# Side-chain changes in a minibinder against a Corynebacterium TNT domain-containing protein

A loop phenylalanine, with a tryptophan from another loop nearby, marked the binding site on the target, a TNT domain-containing protein from Corynebacterium.

Target sequence: MIDRLGSKKGNYLWNATDSFPMRSLPPWIEMTYYAKFERTENPLPEGVQVRYGEIAPAFEQPGGGTQYLFEKVLYRNGEPVGVESLSVEELVAYGILREVE

Starting 91-residue minibinder: MLLEIEFGSKTLYVEVDKKDLSKVSLFDENGKEIGSKSKKILKKTDNTVWAAFDDVKIVVDVNVKEKSVAIFDKEKDDSPSSKLTKVLDDN

The predicted pose of the binder on its target:
Amino acid sequence: MIDRLGSKKGNYLWNATDSFPMRSLPPWIEMTYYAKFERTENPLPEGVQVRYGEIAPAFEQPGGGTQYLFEKVLYRNGEPVGVESLSVEELVAYGILREVE
Amino acid sequence: MLLEIEFGSKTLYVEVDKKDLSKVSLFDENGKEIGSKSKKILKKTDNTVWAAFDDVKIVVDVNVKEKSVAIFDKEKDDSPSSKLTKVLDDN
């Protein structure tokens, strides 16, 4: 189960079990919109990958949680030339994630 | 002190004066200063400063002791991990 605090136009997702201090977000975000998501059974579209990493301390919070980012690899003549981050609303629209209660 | 941070597919630079943390500046990937006319200091301690650059909708948290910067995008509510910070100049 992964989740997000804030706008679905953003790109980053977290573990739903991570406490707010583990996310190193500014304090005002704790009072914002919240949604949970689950990965669907649909295969990832070609070129889409998931990156994740441990969250460093910031905004007077200890960090230590996990941050996820879905990316689409961009190709030219079969060669990777860059990446494009996918927003949460795109992930839902593409059927990669589904919002849950 | 000059710090580089990746933010999405972009690179930003943050410069701060260790002797006066309110002298914090934000630069785009081309080295052009951005947000200077909208800068607000949200919080300042002995080693940290939080600055908002409202016309570009960015908040930074700079820690001169740990030599790190975190960035929060107020438009998208996004904050990449500060582990992507690179110190370009430590003066």
């Amino acid at each position: 189960m992964i989740d997000r605090l804030g706008s679905k136009k953003g790109n980053y997702l977290w573990n739903a079990t991570d406490s707010f201090p583990m996310r190193s977000l500014p304090p005002w975000i704790e009072m914002t919109y919240y949604a949970k998501f689950e990965r669907t059974e649909n295969p990832l579209p070609e070129g889409v990958q998931v990156r994740y990493g441990e969250i460093a301390p910031a905004f007077e919070q200890p960090g230590g949680g996990t941050q996820y980012l879905f990316e689409k690899v961009l190709y030219r003549n079969g060669e990777p030339v860059g990446v494009e981050s996918l927003s949460v609303e795109e992930l839902v629209a593409y059927g990669i994630l589904r919002e849950v209660e | 002190m000059l710090l580089e941070i990746e933010f999405g597919s972009k690179t930003l630079y943050v410069e701060v004066d260790k002797k006066d943390l309110s002298k914090v500046s934000l630069f785009d990937e081309n080295g052009k200063e951005i947000g200077s006319k909208s800068k607000k200091i949200l919080k300042k301690t002995d080693n940290t400063v939080w600055a908002a650059f409202d016309d570009v909708k960015i908040v930074v948290d700079v820690n001169v002791k740990e030599k790190s910067v975190a960035i929060f995008d107020k438009e998208k509510d996004d904050s990449p991990s500060s582990k992507l910070t690179k110190v370009l100049d430590d003066n």

No binding measurements were used here; every structure and effect is a prediction.

In the starting model, binder W50, V59, D61, A70 and F72 surrounded that phenylalanine, target F59. Binder residues 76 to 81 ran past target R4, Y12 and Q67. Each mutant was compared with its parent, the best design at that point.

## G8→L and K83→Q

Predicted affinity rose with G8→L and K83→Q. The binder's loop glycine had only grazed target Y12, whereas leucine lay against both N11 and Y12. Glutamine gave up the lysine's salt bridge to target E54. The added nonpolar contact plausibly outweighed that loss, although the changes were not tested separately. This mutant became the parent.

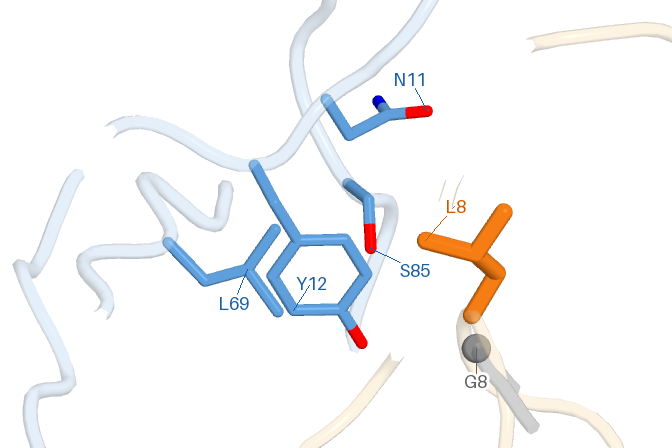
Binder G8→L, with the old residue in gray, the new one in orange and target N11, Y12, L69 and S85 in blue. Throughout, dashed lines are the polar contacts of just the one model drawn; the description keeps to bonds found in a majority of the models.

## E6→L and Q83→K

Combining E6→L with Q83→K left predicted affinity about the same. Lysine restored the salt bridge to target E54 and touched A56, while position 6 lost a marginal contact with target R51. The bridge thus seemed to be worth little, and the parent was kept.

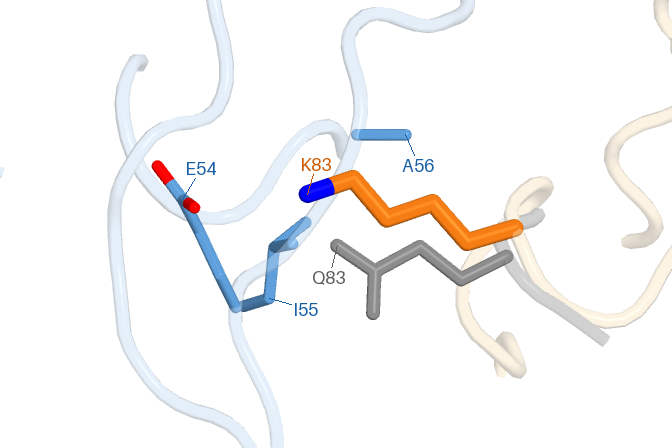
Binder Q83→K beside target E54, I55 and A56.

## D61→L and P80→K

The mutant carrying D61→L and P80→K was about as good a predicted binder as the parent. Leucine stayed against target F59 but could not make aspartate's hydrogen bond to its backbone; nonpolar contact may have compensated. Lysine, like proline, rested on target Y12. Neither change was retained.

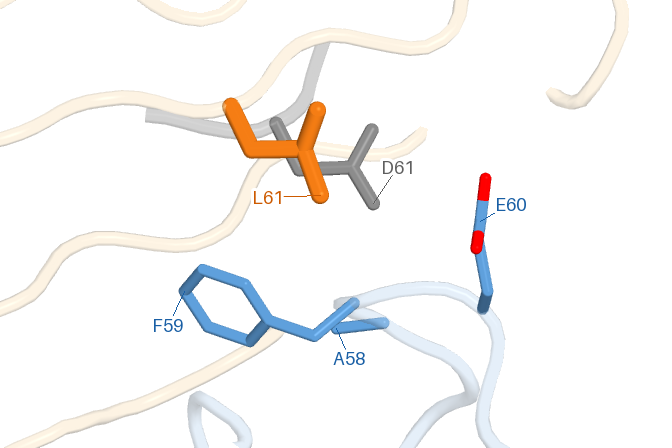
Binder D61→L beside target A58, F59 and E60.

## E15→D and S81→T

E15→D with S81→T had an essentially neutral predicted effect. Binder position 15 made no steady target contact in either form. Threonine 81 kept the backbone hydrogen bond to target Q67, touched I55, and bonded to the backbone of A56 instead of E54. The exchange appeared to be an even one, and the parent stood.

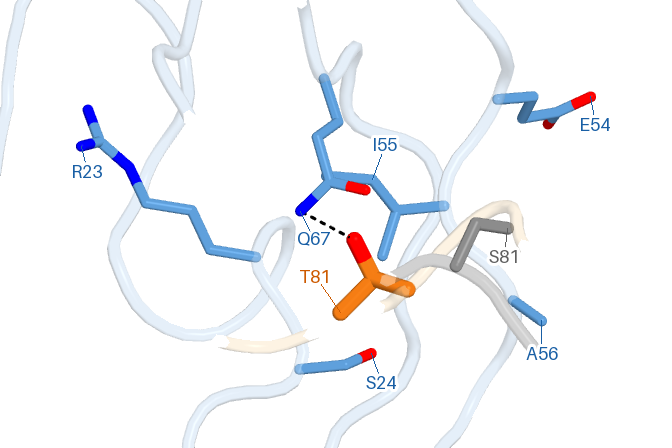
Binder S81→T among target E54, I55, A56 and Q67.

## F7→W and F72→D

Predicted affinity fell sharply with F7→W and F72→D. The complex could not be modelled reliably, so the new contacts were unknown. In the parent, F7 only brushed target Y12, but F72 sat among target L25, P26, I29, M31 and F59. Burying a carboxylate in such a hydrophobic pocket is costly, making F72→D the likelier cause.

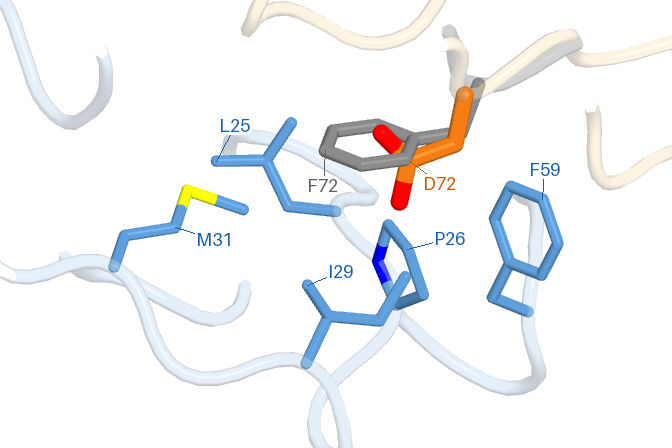
Binder F72→D, laid onto the parent's pose, with target L25, P26, I29, M31 and F59.

## L8→F and D77→G

The modelled interaction got weaker with L8→F and D77→G. Phenylalanine preserved leucine's contacts with target N11 and Y12. Binder D77 had touched target G6 and M31 and hydrogen-bonded to R4 and the S7 backbone, whereas glycine made only glancing contacts. Lost bonds and a more flexible strand probably explained the decline.

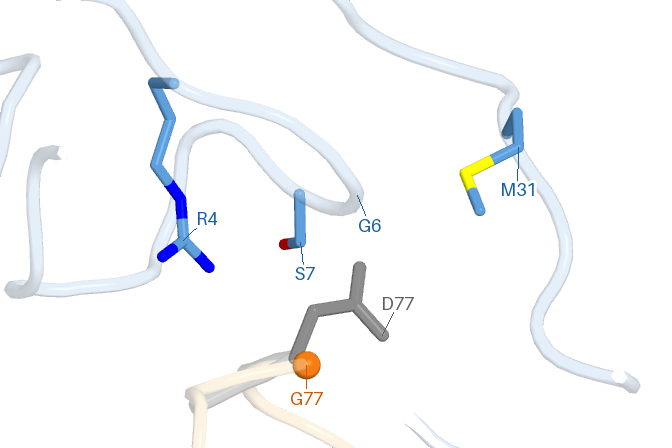
Binder D77→G beside target R4, G6, S7 and M31.

## F72→M and S79→T

F72→M and S79→T gave a poorer predicted binder. Methionine kept target P26 and I29 and reached W28, but lost L25, M31 and F59. Threonine touched target L25, while the backbone hydrogen bond from position 79 to target Q67 disappeared. A flexible chain may have filled the pocket less well than a flat ring, though either change could have been responsible.

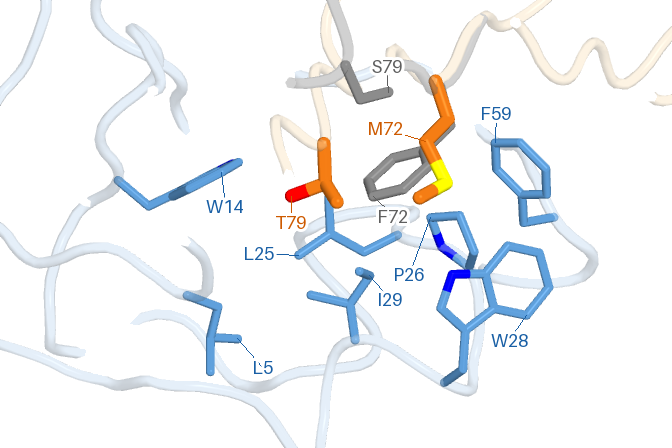
Binder F72→M and S79→T with target L25, P26, W28, I29 and F59.

## W50→Y and K76→R

The predicted effect of W50→Y with K76→R was negative. Tryptophan had spanned target W28, F59 and E60, and the smaller tyrosine no longer reached F59. Position 76 bonded to target R4 through its backbone with either side chain, so the smaller ring seemed the more probable cause.

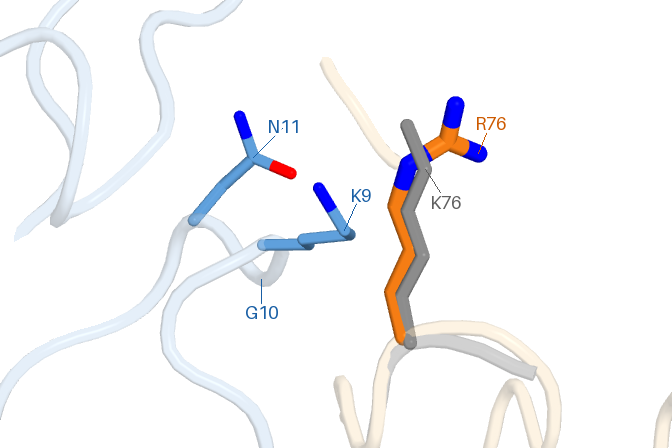
Binder K76→R near target K9, G10 and N11.

## V59→L and S79→W

V59→L together with S79→W was expected to reduce affinity. Leucine kept valine's contacts with target W28 and F59 and added P26. Tryptophan retained the backbone bond to target Q67, lay against W14, R23 and L25, and hydrogen-bonded to the R23 backbone. These added contacts did not explain the result.

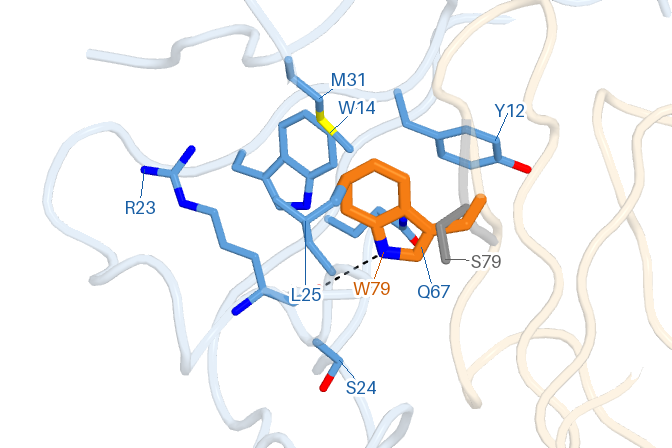
Binder S79→W among target W14, R23, L25 and Q67.

## W50→Y and Q83→K

When W50→Y was paired with Q83→K, predicted affinity fell. This time tyrosine held target F59 but lost W28 and E60. Lysine regained the salt bridge to target E54, which apparently could not make up for the narrower aromatic surface.

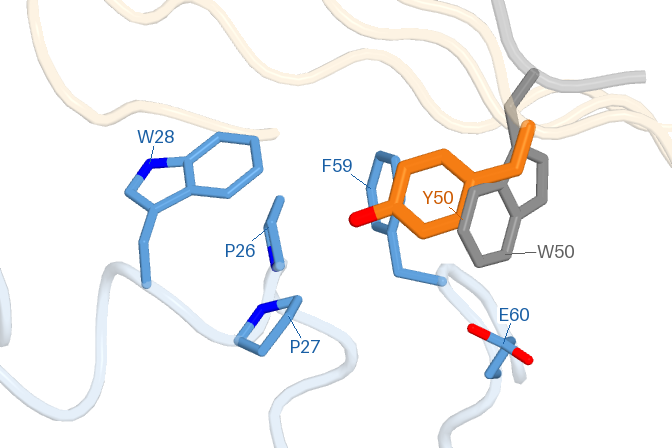
Binder W50→Y beside target W28, F59 and E60.

## L8→M and W50→Y

With L8→M and W50→Y, the modelled interaction weakened. Methionine only skimmed target N11 and S85, giving up leucine's contact with Y12, and tyrosine again kept F59 alone of tryptophan's target partners. Packing thinned in both places, so both changes may have contributed.

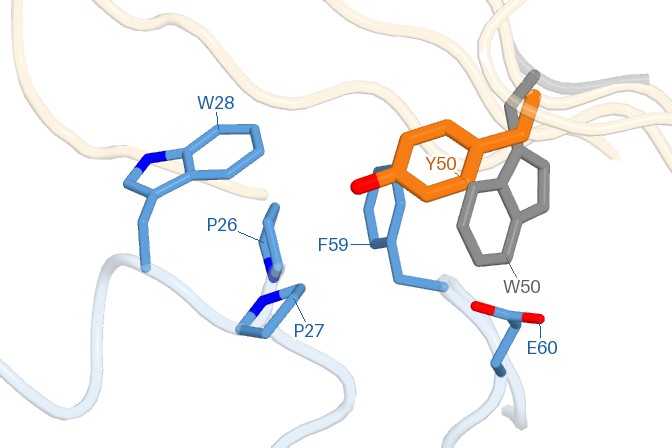
Binder W50→Y with target P26, P27, W28, F59 and E60.

## W50→Y and D77→N

Pairing W50→Y with D77→N had a negative predicted effect. Tyrosine touched target F59 and E60 and bonded to the E60 backbone, but missed W28. Asparagine lost aspartate's contact with target M31 and its bond to the S7 backbone. Although W50→Y was never tested alone, its decline with four different partners suggested that this surface needed the breadth of tryptophan.

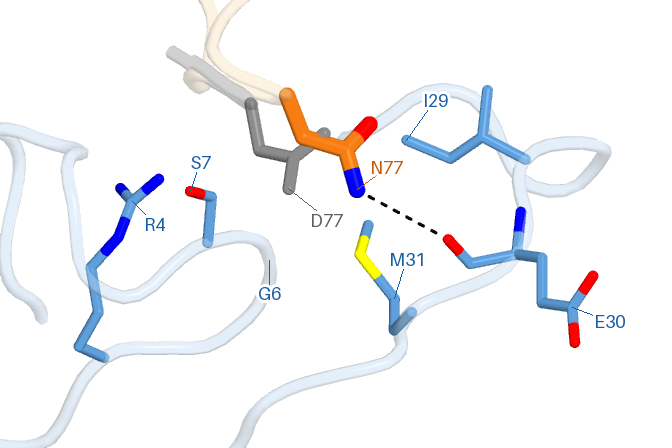
Binder D77→N beside target R4, G6, S7 and M31.

## D78→N and P80→V

D78→N and P80→V gave a better predicted binder. Asparagine lost the salt bridge to target R4, but kept the bonds to the N11 and Y12 backbone and added a hydrogen bond to N11. Valine touched target Y12 more lightly than proline had, while binder F7 settled against that ring and binder L8 reached target S85. A local readjustment may have helped, but neither change could be credited alone. Both passed into the new parent.

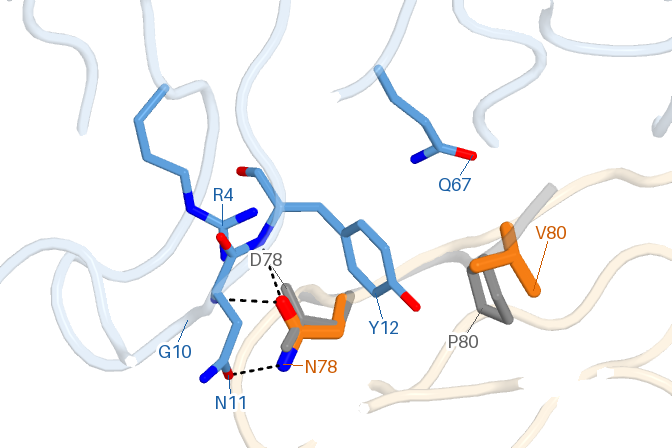
Binder D78→N and P80→V with target R4, G10, N11, Y12 and Q67.

## F72→R and N78→T

The predicted effect of F72→R with N78→T was strongly negative. No dependable arrangement of the complex emerged. As with aspartate earlier, a charge at binder position 72 probably suited the hydrophobic pocket badly. Threonine may also have been unable to reproduce asparagine's bonds to target N11 and Y12.

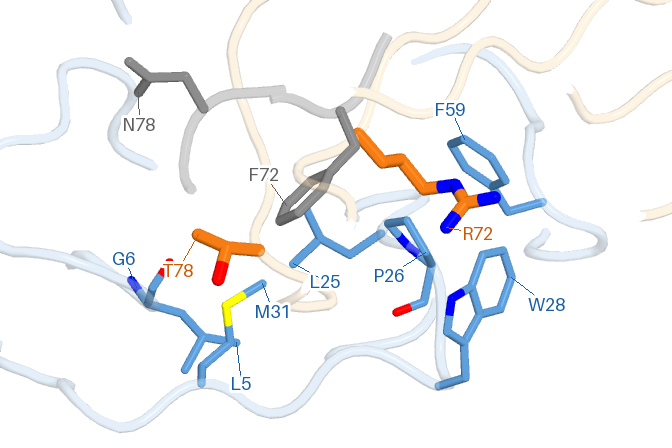
Binder N78→T and F72→R, laid onto the parent's pose, with target G6, L25, P26, M31 and F59.

## V59→I and N78→D

V59→I with N78→D was expected to enhance affinity. Aspartate recovered the salt bridge to target R4 while keeping the bonds to the N11 and Y12 backbone. Isoleucine, β-branched like valine but larger, stayed against target F59, and binder S9 gained a bond to the backbone of target S85.

This mutant became the parent. Because position 78 was aspartate again, the net gain over the last two parent changes belonged to V59→I and P80→V together, and the value of the salt bridge remained uncertain.

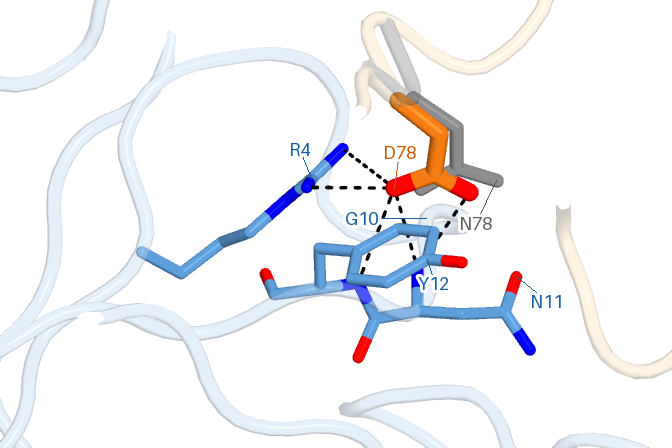
Binder N78→D beside target R4, G10, N11 and Y12.

## K76→Y and V80→G

The modelled interaction became much weaker with K76→Y and V80→G. Tyrosine kept the backbone bond to target R4 and added contact with K9. Valine rested on target Y12 in this parent, but glycine scarcely reached it, and neighbouring binder S81 lost its packing and hydrogen bonds with target A56. Glycine may have loosened the strand, as suspected at position 77.

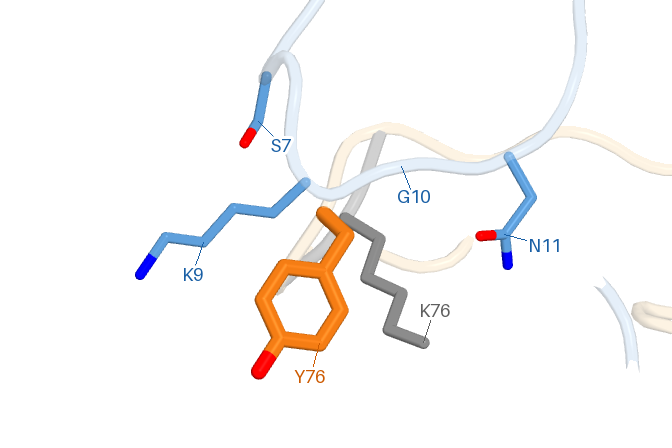
Binder K76→Y near target S7, K9, G10 and N11.

## F72→I and V80→L

F72→I and V80→L produced a far poorer predicted binder. Isoleucine retained target P26, I29 and F59 but lost L25 and M31, suggesting that hydrophobicity without the ring's reach was insufficient. Leucine kept valine's contact with target Y12, yet binder S81 lost some of its hold on target A56 and P57, so V80→L may have shared the cost.

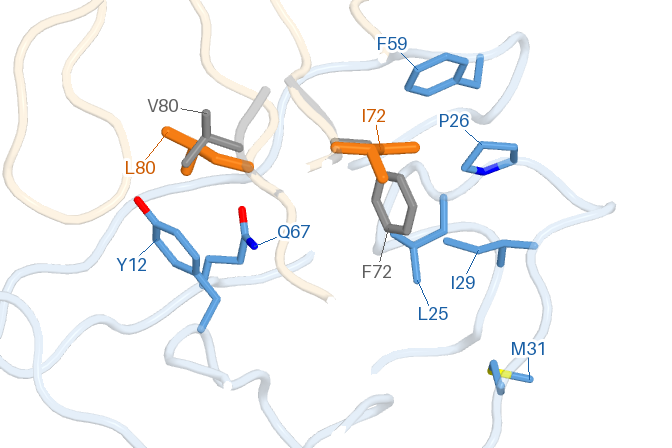
Binder F72→I and V80→L with target Y12, L25, P26, I29, M31 and F59.

## L8→Y and V60→M

After L8→Y and V60→M, predicted affinity fell steeply. Tyrosine kept leucine's contacts with target N11 and Y12, and position 60 remained at the fringe of target F59. Binder S9 lost its hold on target S85, and binder S81 its bond to target P57. The bulkier residues may have disturbed the binder's loop or fold, but the contacts did not readily explain so large a fall.

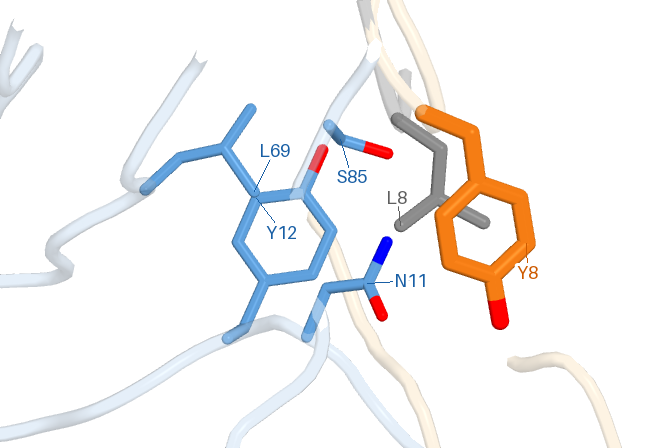
Binder L8→Y beside target N11, Y12, L69 and S85.

## G8→L, V59→I, P80→V and K83→Q together

The best design overall was the mutant made by V59→I and N78→D. It differed from the start by G8→L, V59→I, P80→V and K83→Q, and was a far better predicted binder, with a confidently modelled interface.

Final sequence: MLLEIEFLSKTLYVEVDKKDLSKVSLFDENGKEIGSKSKKILKKTDNTVWAAFDDVKIIVDVNVKEKSVAIFDKEKDDSVSSQLTKVLDDN

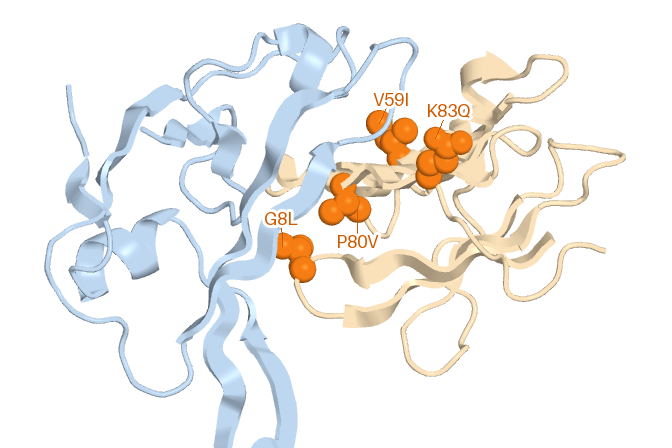
The final complex, with the target in pale blue, the binder in pale orange and side chains that differ from the start as orange spheres.

## What the target wanted from a binder

The predictions favored large aromatic side chains around target F59: phenylalanine at binder position 72, reaching target L25, P26, I29 and M31, and tryptophan at binder position 50, spanning target W28 and E60. Beside them, the preferred designs had a β-branched residue at binder position 59, isoleucine in the best.

Near target N11 and Y12, they favored medium-sized aliphatic residues, leucine at binder position 8 and valine at 80. Short polar side chains held the target's backbone, with aspartate at binder position 77 and aspartate or asparagine at 78. A salt bridge from binder position 83 appeared dispensable.

Since changes came in pairs, the warnings were inferences. The predictions argued most strongly against a charge at binder position 72, and also against losing its ring, shrinking W50, or placing glycine at 77 or 80. Mutants with an aromatic residue at binder position 8 or 79 were also poorer predicted binders, even when that residue kept or added contacts.